# Shaping a minibinder against TusC

The target is the sulfurtransferase complex subunit TusC from Moraxellaceae: MVKSILVIFSQGAGTGQTLLEALSATMVLATFGLNVKVCLLNEAISLLQAPIRSSTPDYQQPFKSAYAMLESFEFYDLLPIWVCQNQQAQLQHFSSSIEHELVDLDPALLSQFDQVLYW

The starting design is a 72-residue minibinder with three helices: DEELRRQLALARQYLEAVRSGRWTPSLERTRALISIYKQILASGLPTPEREEILRGYISVYEQMAEELERRN

The site on TusC includes a helical stretch running from polar Gln17, Thr18, Glu21 and Ser24 to the largely hydrophobic Val28, Leu29, Thr31 and Phe32. The target also offers strands carrying Ile5, Gln115, Leu117, Tyr118 and Trp119, and its N-terminal Met1 and Val2.

Every structure and outcome here comes from computation, with no affinity measured. Each step mutates the binder and is compared with the parent sequence, meaning the best design so far.

## Helices 2 and 3 along the hydrophobic surface

Q: What does Tyr57Phe, in helix 3, do to the starting design?

A: Predicted affinity rises, and this becomes the parent sequence. Tyr57 rests against target Val28, while Phe57 touches both Val28 and Phe32. Removing the hydroxyl plausibly suits the ring to these nonpolar neighbours.

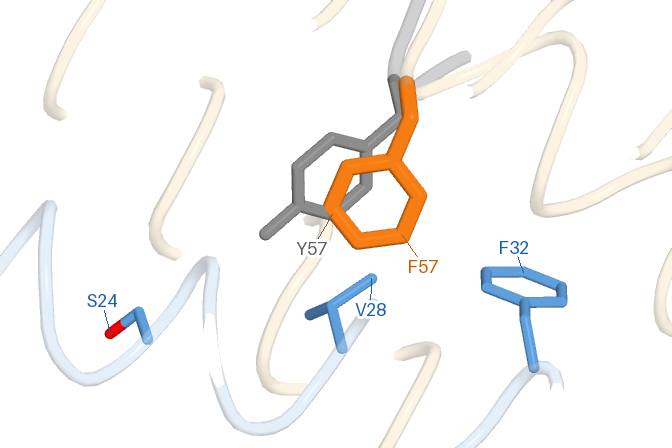
Tyr57Phe with target Ser24, Val28 and Phe32, showing the old side chain in gray, the new in orange and the target's residues in blue. Only one of the repeated predictions is pictured each time, with dashes for its possible hydrogen bonds; the description keeps to bonds found in a majority of the models.

Q: How do Ala32Leu and Tyr37Gly fare together in helix 2?

A: The pair ranks far lower and is dropped. Leu32 leans on target Leu117, which alanine only grazed. Tyr37 covered target Val28 and Leu29, whereas glycine merely brushes Phe32. A cavity and a more flexible helix could explain the loss, though neither mutation is tested alone.

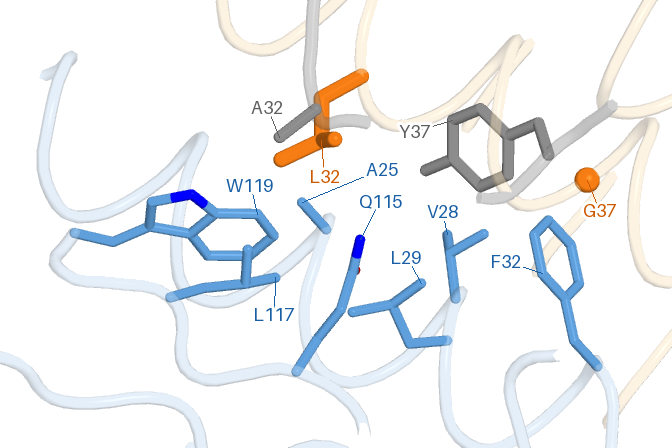
Tyr37Gly and Ala32Leu with target residues including Val28, Leu29, Phe32 and Leu117.

Q: What about Ser43Gly, further along that helix?

A: Predicted binding is essentially unchanged, and serine stays. Ser43 sits against target Met1, which glycine hardly reaches, so that contact appears to contribute little.

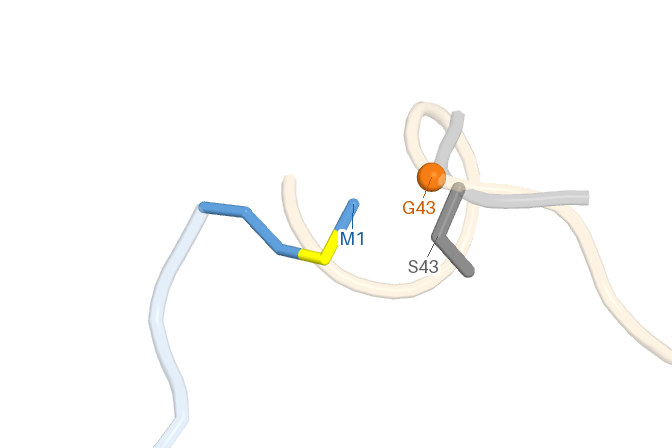
Ser43Gly beside target Met1.

## Around target Thr31 and Phe32

Q: Where does Leu4Phe, early in helix 1, leave the design?

A: It comes out behind in the prediction, so leucine is kept. Both side chains lie against target Thr31 and Phe32, and the contacts leave the difference unexplained. A rigid ring may fit less comfortably than a branched chain.

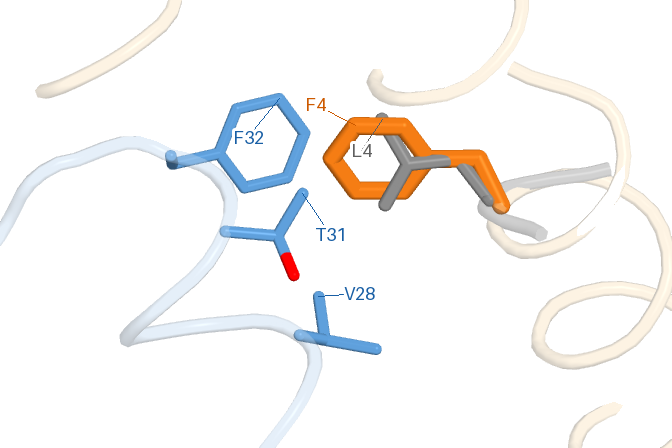
Leu4Phe with target Val28, Thr31 and Phe32.

Q: What follows from Gln7Ser in helix 1 with Arg50Tyr in helix 3?

A: Predicted binding is greatly reduced, and neither is retained. Gln7 hydrogen-bonds to target Ser24 and touches Val28; the shorter serine meets Thr31 instead. Tyr50 preserves arginine's hydrogen bond to the target Thr31 backbone and adds contact with Phe32. Binder Leu4 loses its partners while Leu10 gains target Met27 and Tyr76, suggesting that helix 1 sits differently.

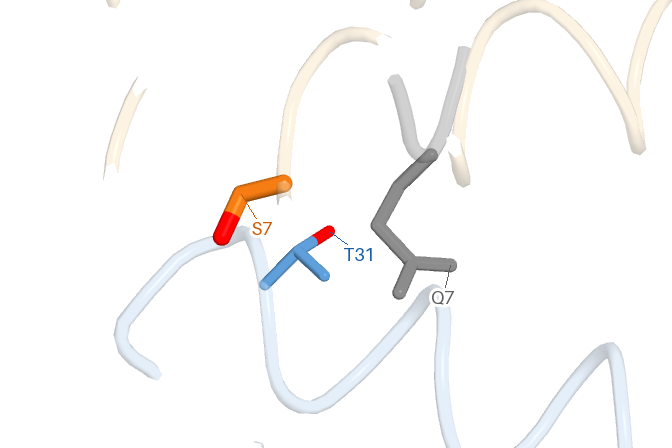
Gln7Ser near target Thr31, with the old binder laid onto the new pose.

Q: How does Leu4His combine with Ile36Ala in helix 2?

A: The variant underperforms badly in silico and is set aside. In the parent sequence, Leu4 covers target Thr31 and Phe32, and Ile36 covers Ile5, Gln115 and Leu117. The variant cannot be placed reliably, so its contacts are unknown. Reduced hydrophobic surface at two separate patches is a plausible cause.

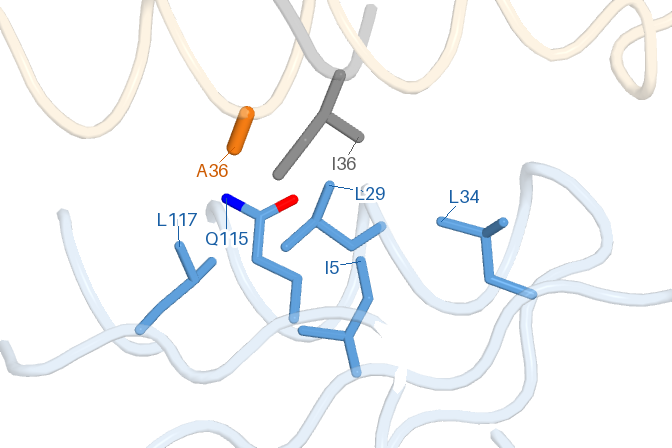
Ile36Ala with target Ile5, Leu29, Leu34, Gln115 and Leu117.

Q: And Leu4Tyr on its own?

A: Predicted affinity falls sharply, and Leu4 remains. Tyrosine still touches target Thr31 and Phe32 and adds a hydrogen bond to the Thr31 backbone, but binder Arg50 loses its own bond to that backbone. The two may compete, so a new hydrogen bond need not be a net gain.

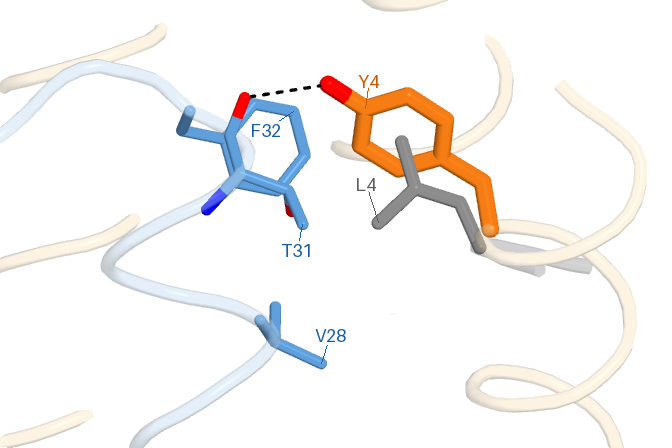
Leu4Tyr with target Val28, Thr31 and Phe32.

Q: What happens with Ile40Leu in helix 2 and Arg50Phe in helix 3?

A: This step ranks far lower and is discarded. Ile40 nestles against target Phe32 and Leu34, and Arg50 bonds to the Thr31 backbone, but no trustworthy arrangement emerges for their replacements. Phenylalanine's side chain cannot donate that bond, and leucine branches differently from isoleucine. Either could matter.

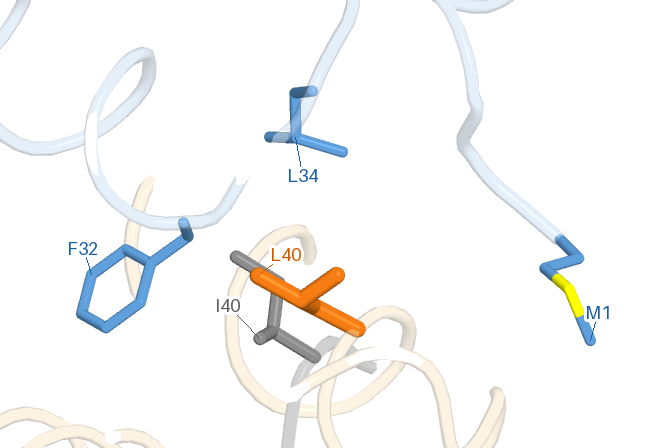
Ile40Leu with target Met1, Phe32 and Leu34.

Q: How does helix 3 respond to Phe57Ala?

A: The design comes out far behind in the prediction, so Phe57 stays. The ring spans target Val28 and Phe32, whereas alanine makes no lasting contact. Binder Arg50 now touches target Phe32, apparently without compensating. Taken with Tyr57Phe, this suggests a preference for nonpolar bulk here.

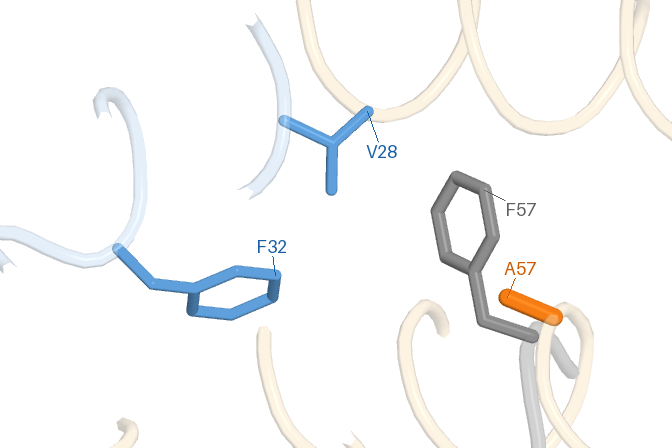
Phe57Ala with target Val28 and Phe32.

## From the binder's first loop to the target's N-terminus

Q: What comes of Trp23Asp, in the loop after helix 1, with Tyr37Ile in helix 2?

A: Predicted binding is much reduced, and the parent sequence stands. Asp23 keeps a hydrogen bond to target Thr18 but gives up tryptophan's packing across Gln17, Thr18 and Glu21. Ile37 loses tyrosine's hold on target Val28 and Leu29. The salt bridge from binder Arg29 to target Glu21 also disappears, perhaps disturbed by the added negative charge. The two mutations' effects cannot be separated.

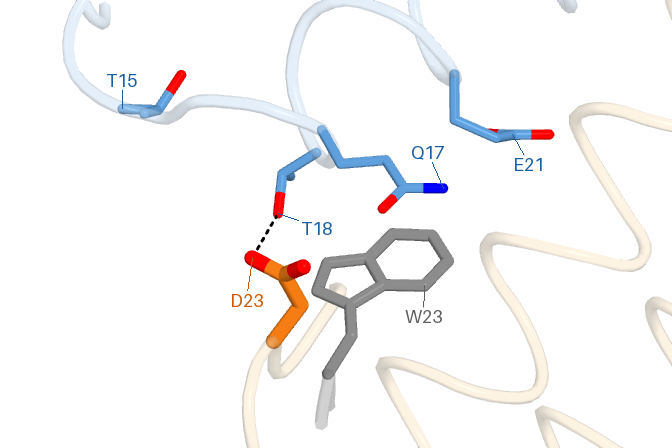
Trp23Asp with target Thr15, Gln17, Thr18 and Glu21.

Q: What does Arg50Val do by itself in helix 3?

A: It ranks far lower, and arginine is retained. Arg50 reaches the target Thr31 backbone with a hydrogen bond that valine's short, nonpolar side chain cannot make. The variant has no dependable placement to inspect, but the result suggests that arginine's reach and bonding matter.

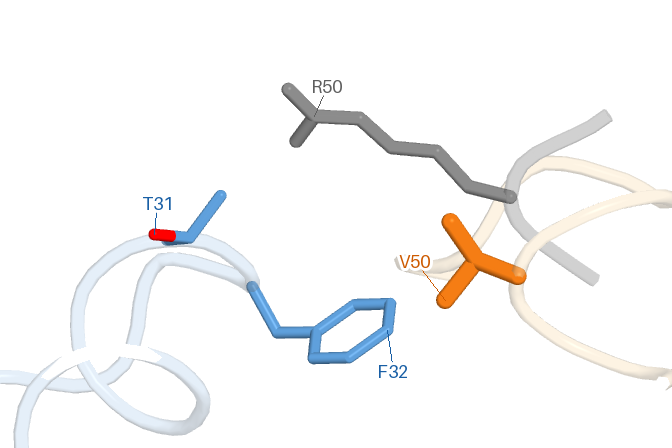
Arg50Val near target Thr31 and Phe32, with the variant laid onto the earlier design's pose.

Q: Suppose Leu4Phe in helix 1 is paired with Phe57Leu in helix 3?

A: The pair underperforms in silico and is not kept. Phe4 has leucine's partners, target Thr31 and Phe32. Leu57 holds target Val28 but lets go of Phe32, which binder Pro46 now touches. Leu4Phe alone gives a broadly similar setback, so position 57 may tolerate leucine better than alanine.

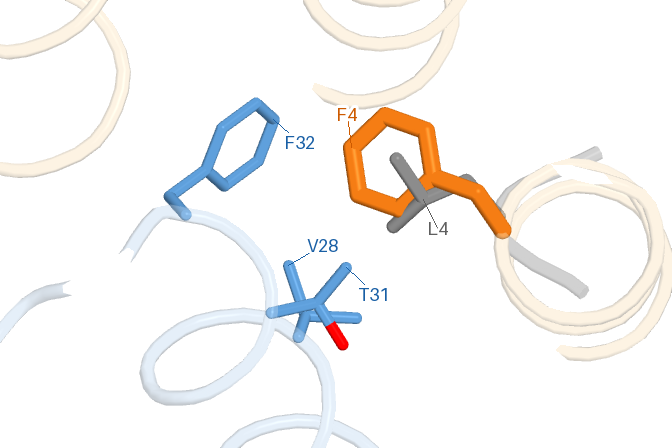
Leu4Phe beside target Val28, Thr31 and Phe32.

Q: How does Gln39Glu in helix 2 compare?

A: It ranks about level, and glutamine stays. Gln39 touches target Val2 and hydrogen-bonds to its backbone. Glutamate has no persistent contact, and binder Ser43 also leaves target Met1. These edge interactions seem dispensable.

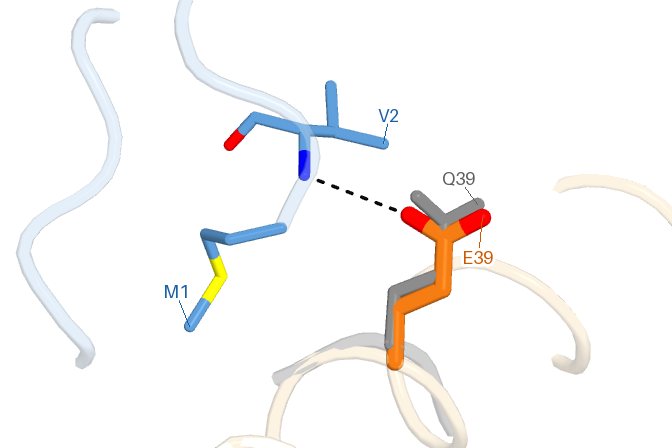
Gln39Glu with target Met1 and Val2.

## Around target Glu21

Q: What is the effect of Arg29His and Ser43Ile, at opposite ends of helix 2?

A: Predicted affinity falls, and both are dropped. His29 keeps arginine's bond to the target Tyr118 backbone and its contact with Trp119, even adding a hydrogen bond to the latter. The salt bridge to target Glu21 is gone, however, and Ile43 only skims serine's partner, Met1. The lost charge pair is a plausible cause, though it is not isolated.

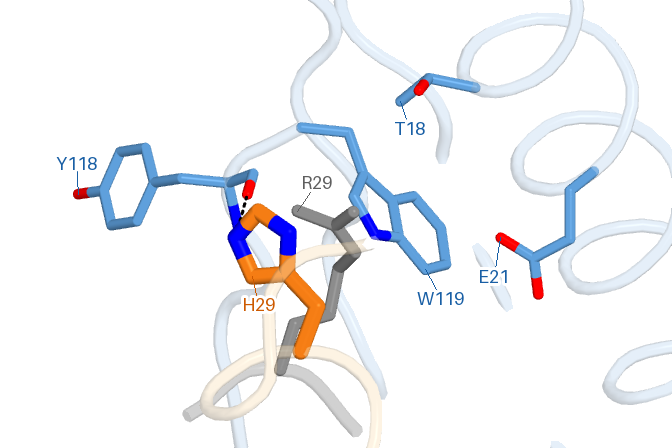
Arg29His with target Thr18, Glu21, Tyr118 and Trp119.

Q: Where do Tyr14Ile in helix 1 and Gln39Ser in helix 2 land?

A: They come out behind in the prediction and are not carried forward. Tyr14 spans target Gln17, Glu21 and Ser24 and hydrogen-bonds to Ser24; isoleucine reaches only Glu21. Ser39 loses the bond to target Val2, and binder Tyr61 loses its bond to target Glu21. Since position 39 tolerated glutamate, the missing ring is the likelier explanation.

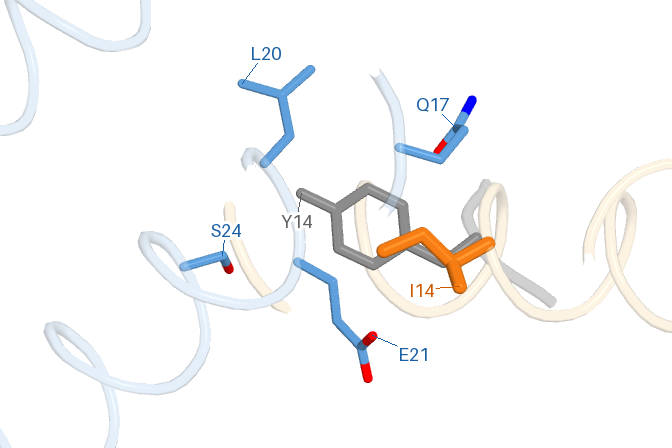
Tyr14Ile with target Gln17, Leu20, Glu21 and Ser24.

Q: Where does Tyr14Phe land alongside the loop mutation Ser26Pro?

A: Predicted binding is improved, and both enter the parent sequence. Phe14 keeps tyrosine's packing on target Gln17, Glu21 and Ser24 without the hydrogen bond. Pro26 meets target Thr18, where serine had no stable contact, and may stiffen the loop. Binder Leu33 gains target Leu29, while binder Ile36 loses Leu117. Neither mutation can take the credit alone.

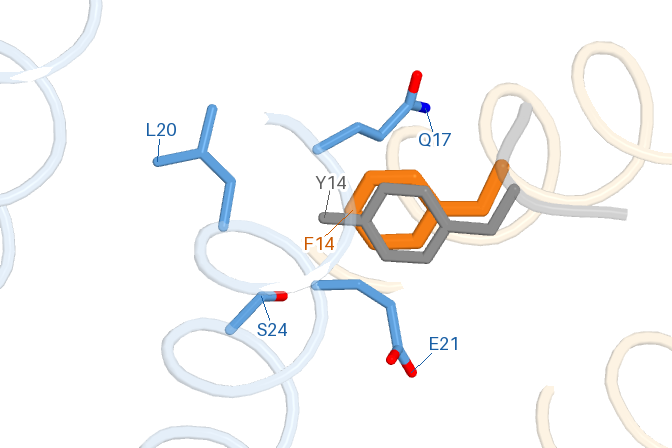
Tyr14Phe with target Gln17, Leu20, Glu21 and Ser24.

Q: What does Ala17Val bring to helix 1?

A: Predicted affinity falls steeply, so alanine remains. Ala17 has no regular target partner, and valine only grazes target Glu21, yet the binder shifts. Its Leu10 gains target Met27 and Val28, while its Glu3 leaves target Tyr76 and its Leu4 leaves Thr31. Valine's extra bulk or weaker preference for helices may be responsible.

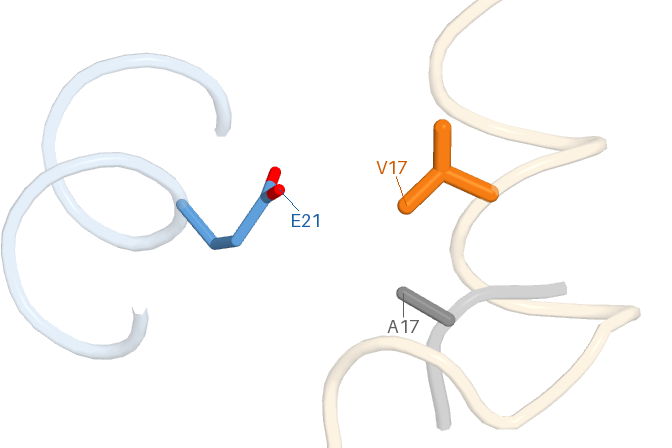
Ala17Val near target Glu21, with the old binder laid onto the new pose.

## The edge at target Met1

Q: How does Ser43Tyr fare in helix 2?

A: It underperforms by a wide margin in silico and is discarded. Tyrosine touches target Met1 as serine does, but the binder repositions, again separating its Glu3 from target Tyr76 and its Leu4 from Thr31. Glycine was tolerated here, so the trouble is probably accommodating a large ring.

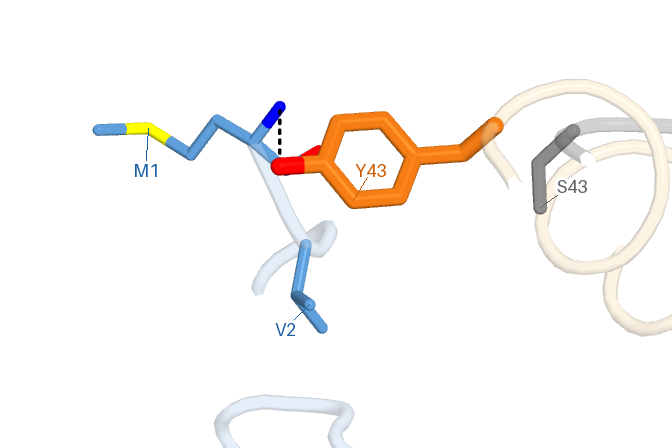
Ser43Tyr with target Met1 and Val2.

Q: What about Leu45Glu, in the loop after helix 2?

A: It ranks higher and becomes the parent sequence. Leu45 only brushes target Met1, and glutamate has no consistent partner. Elsewhere, binder Leu4, Phe14 and Ala17 gain target Val28, Leu20 and Gln17 respectively, while binder Pro26 and Arg29 lose contacts with Thr18. The local contacts do not explain the gain, though a charged residue may suit an exposed loop.

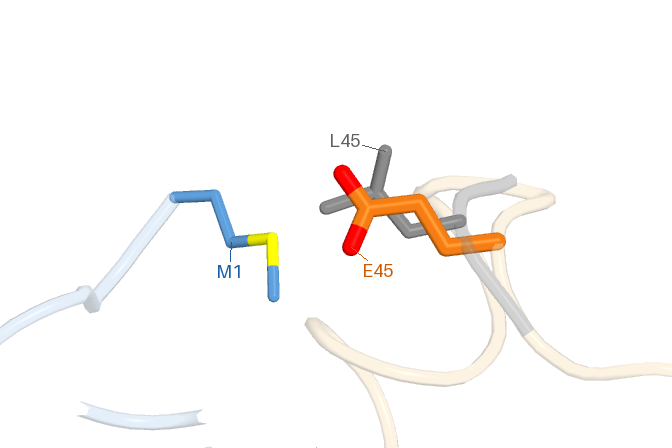
Leu45Glu beside target Met1.

## The whole interface

The best design carries Tyr14Phe, Ser26Pro, Leu45Glu and Tyr57Phe. It ranks far higher than the start, and its interface is predicted with confidence.

Its sequence is: DEELRRQLALARQFLEAVRSGRWTPPLERTRALISIYKQILASGEPTPEREEILRGFISVYEQMAEELERRN

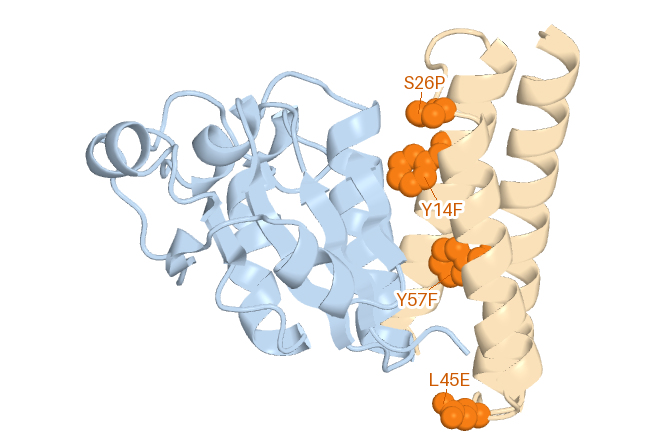
The final complex, with the target in pale blue, the binder in pale orange and side chains that differ from the start as orange spheres.

Over the target's Val28, Leu29, Phe32 and Leu34, the predictions favor well-fitted hydrophobic side chains: leucine over the aromatics tried at binder position 4, and phenylalanine at 57. Binder Tyr37 and Ile40 extend this cover, and Ile36 carries it onto the target's strands, although the evidence for these three comes only from paired mutations. Arginine is favored at 50, where it reaches the target Thr31 backbone.

Around target Glu21, paired mutations point to aromatic rings at binder positions 14 and 23 and a salt-bridging arginine at 29. In the binder's loops, the predictions favor Glu45 and, in company with Phe14, Pro26. Contacts with target Met1 and Val2 seem to count for little.

The changes to avoid, by these predictions, are shrinking the large side chains that cover the target, adding bulk as in Ala17Val or Ser43Tyr, and introducing a hydrogen bond at the expense of the one made by binder Arg50.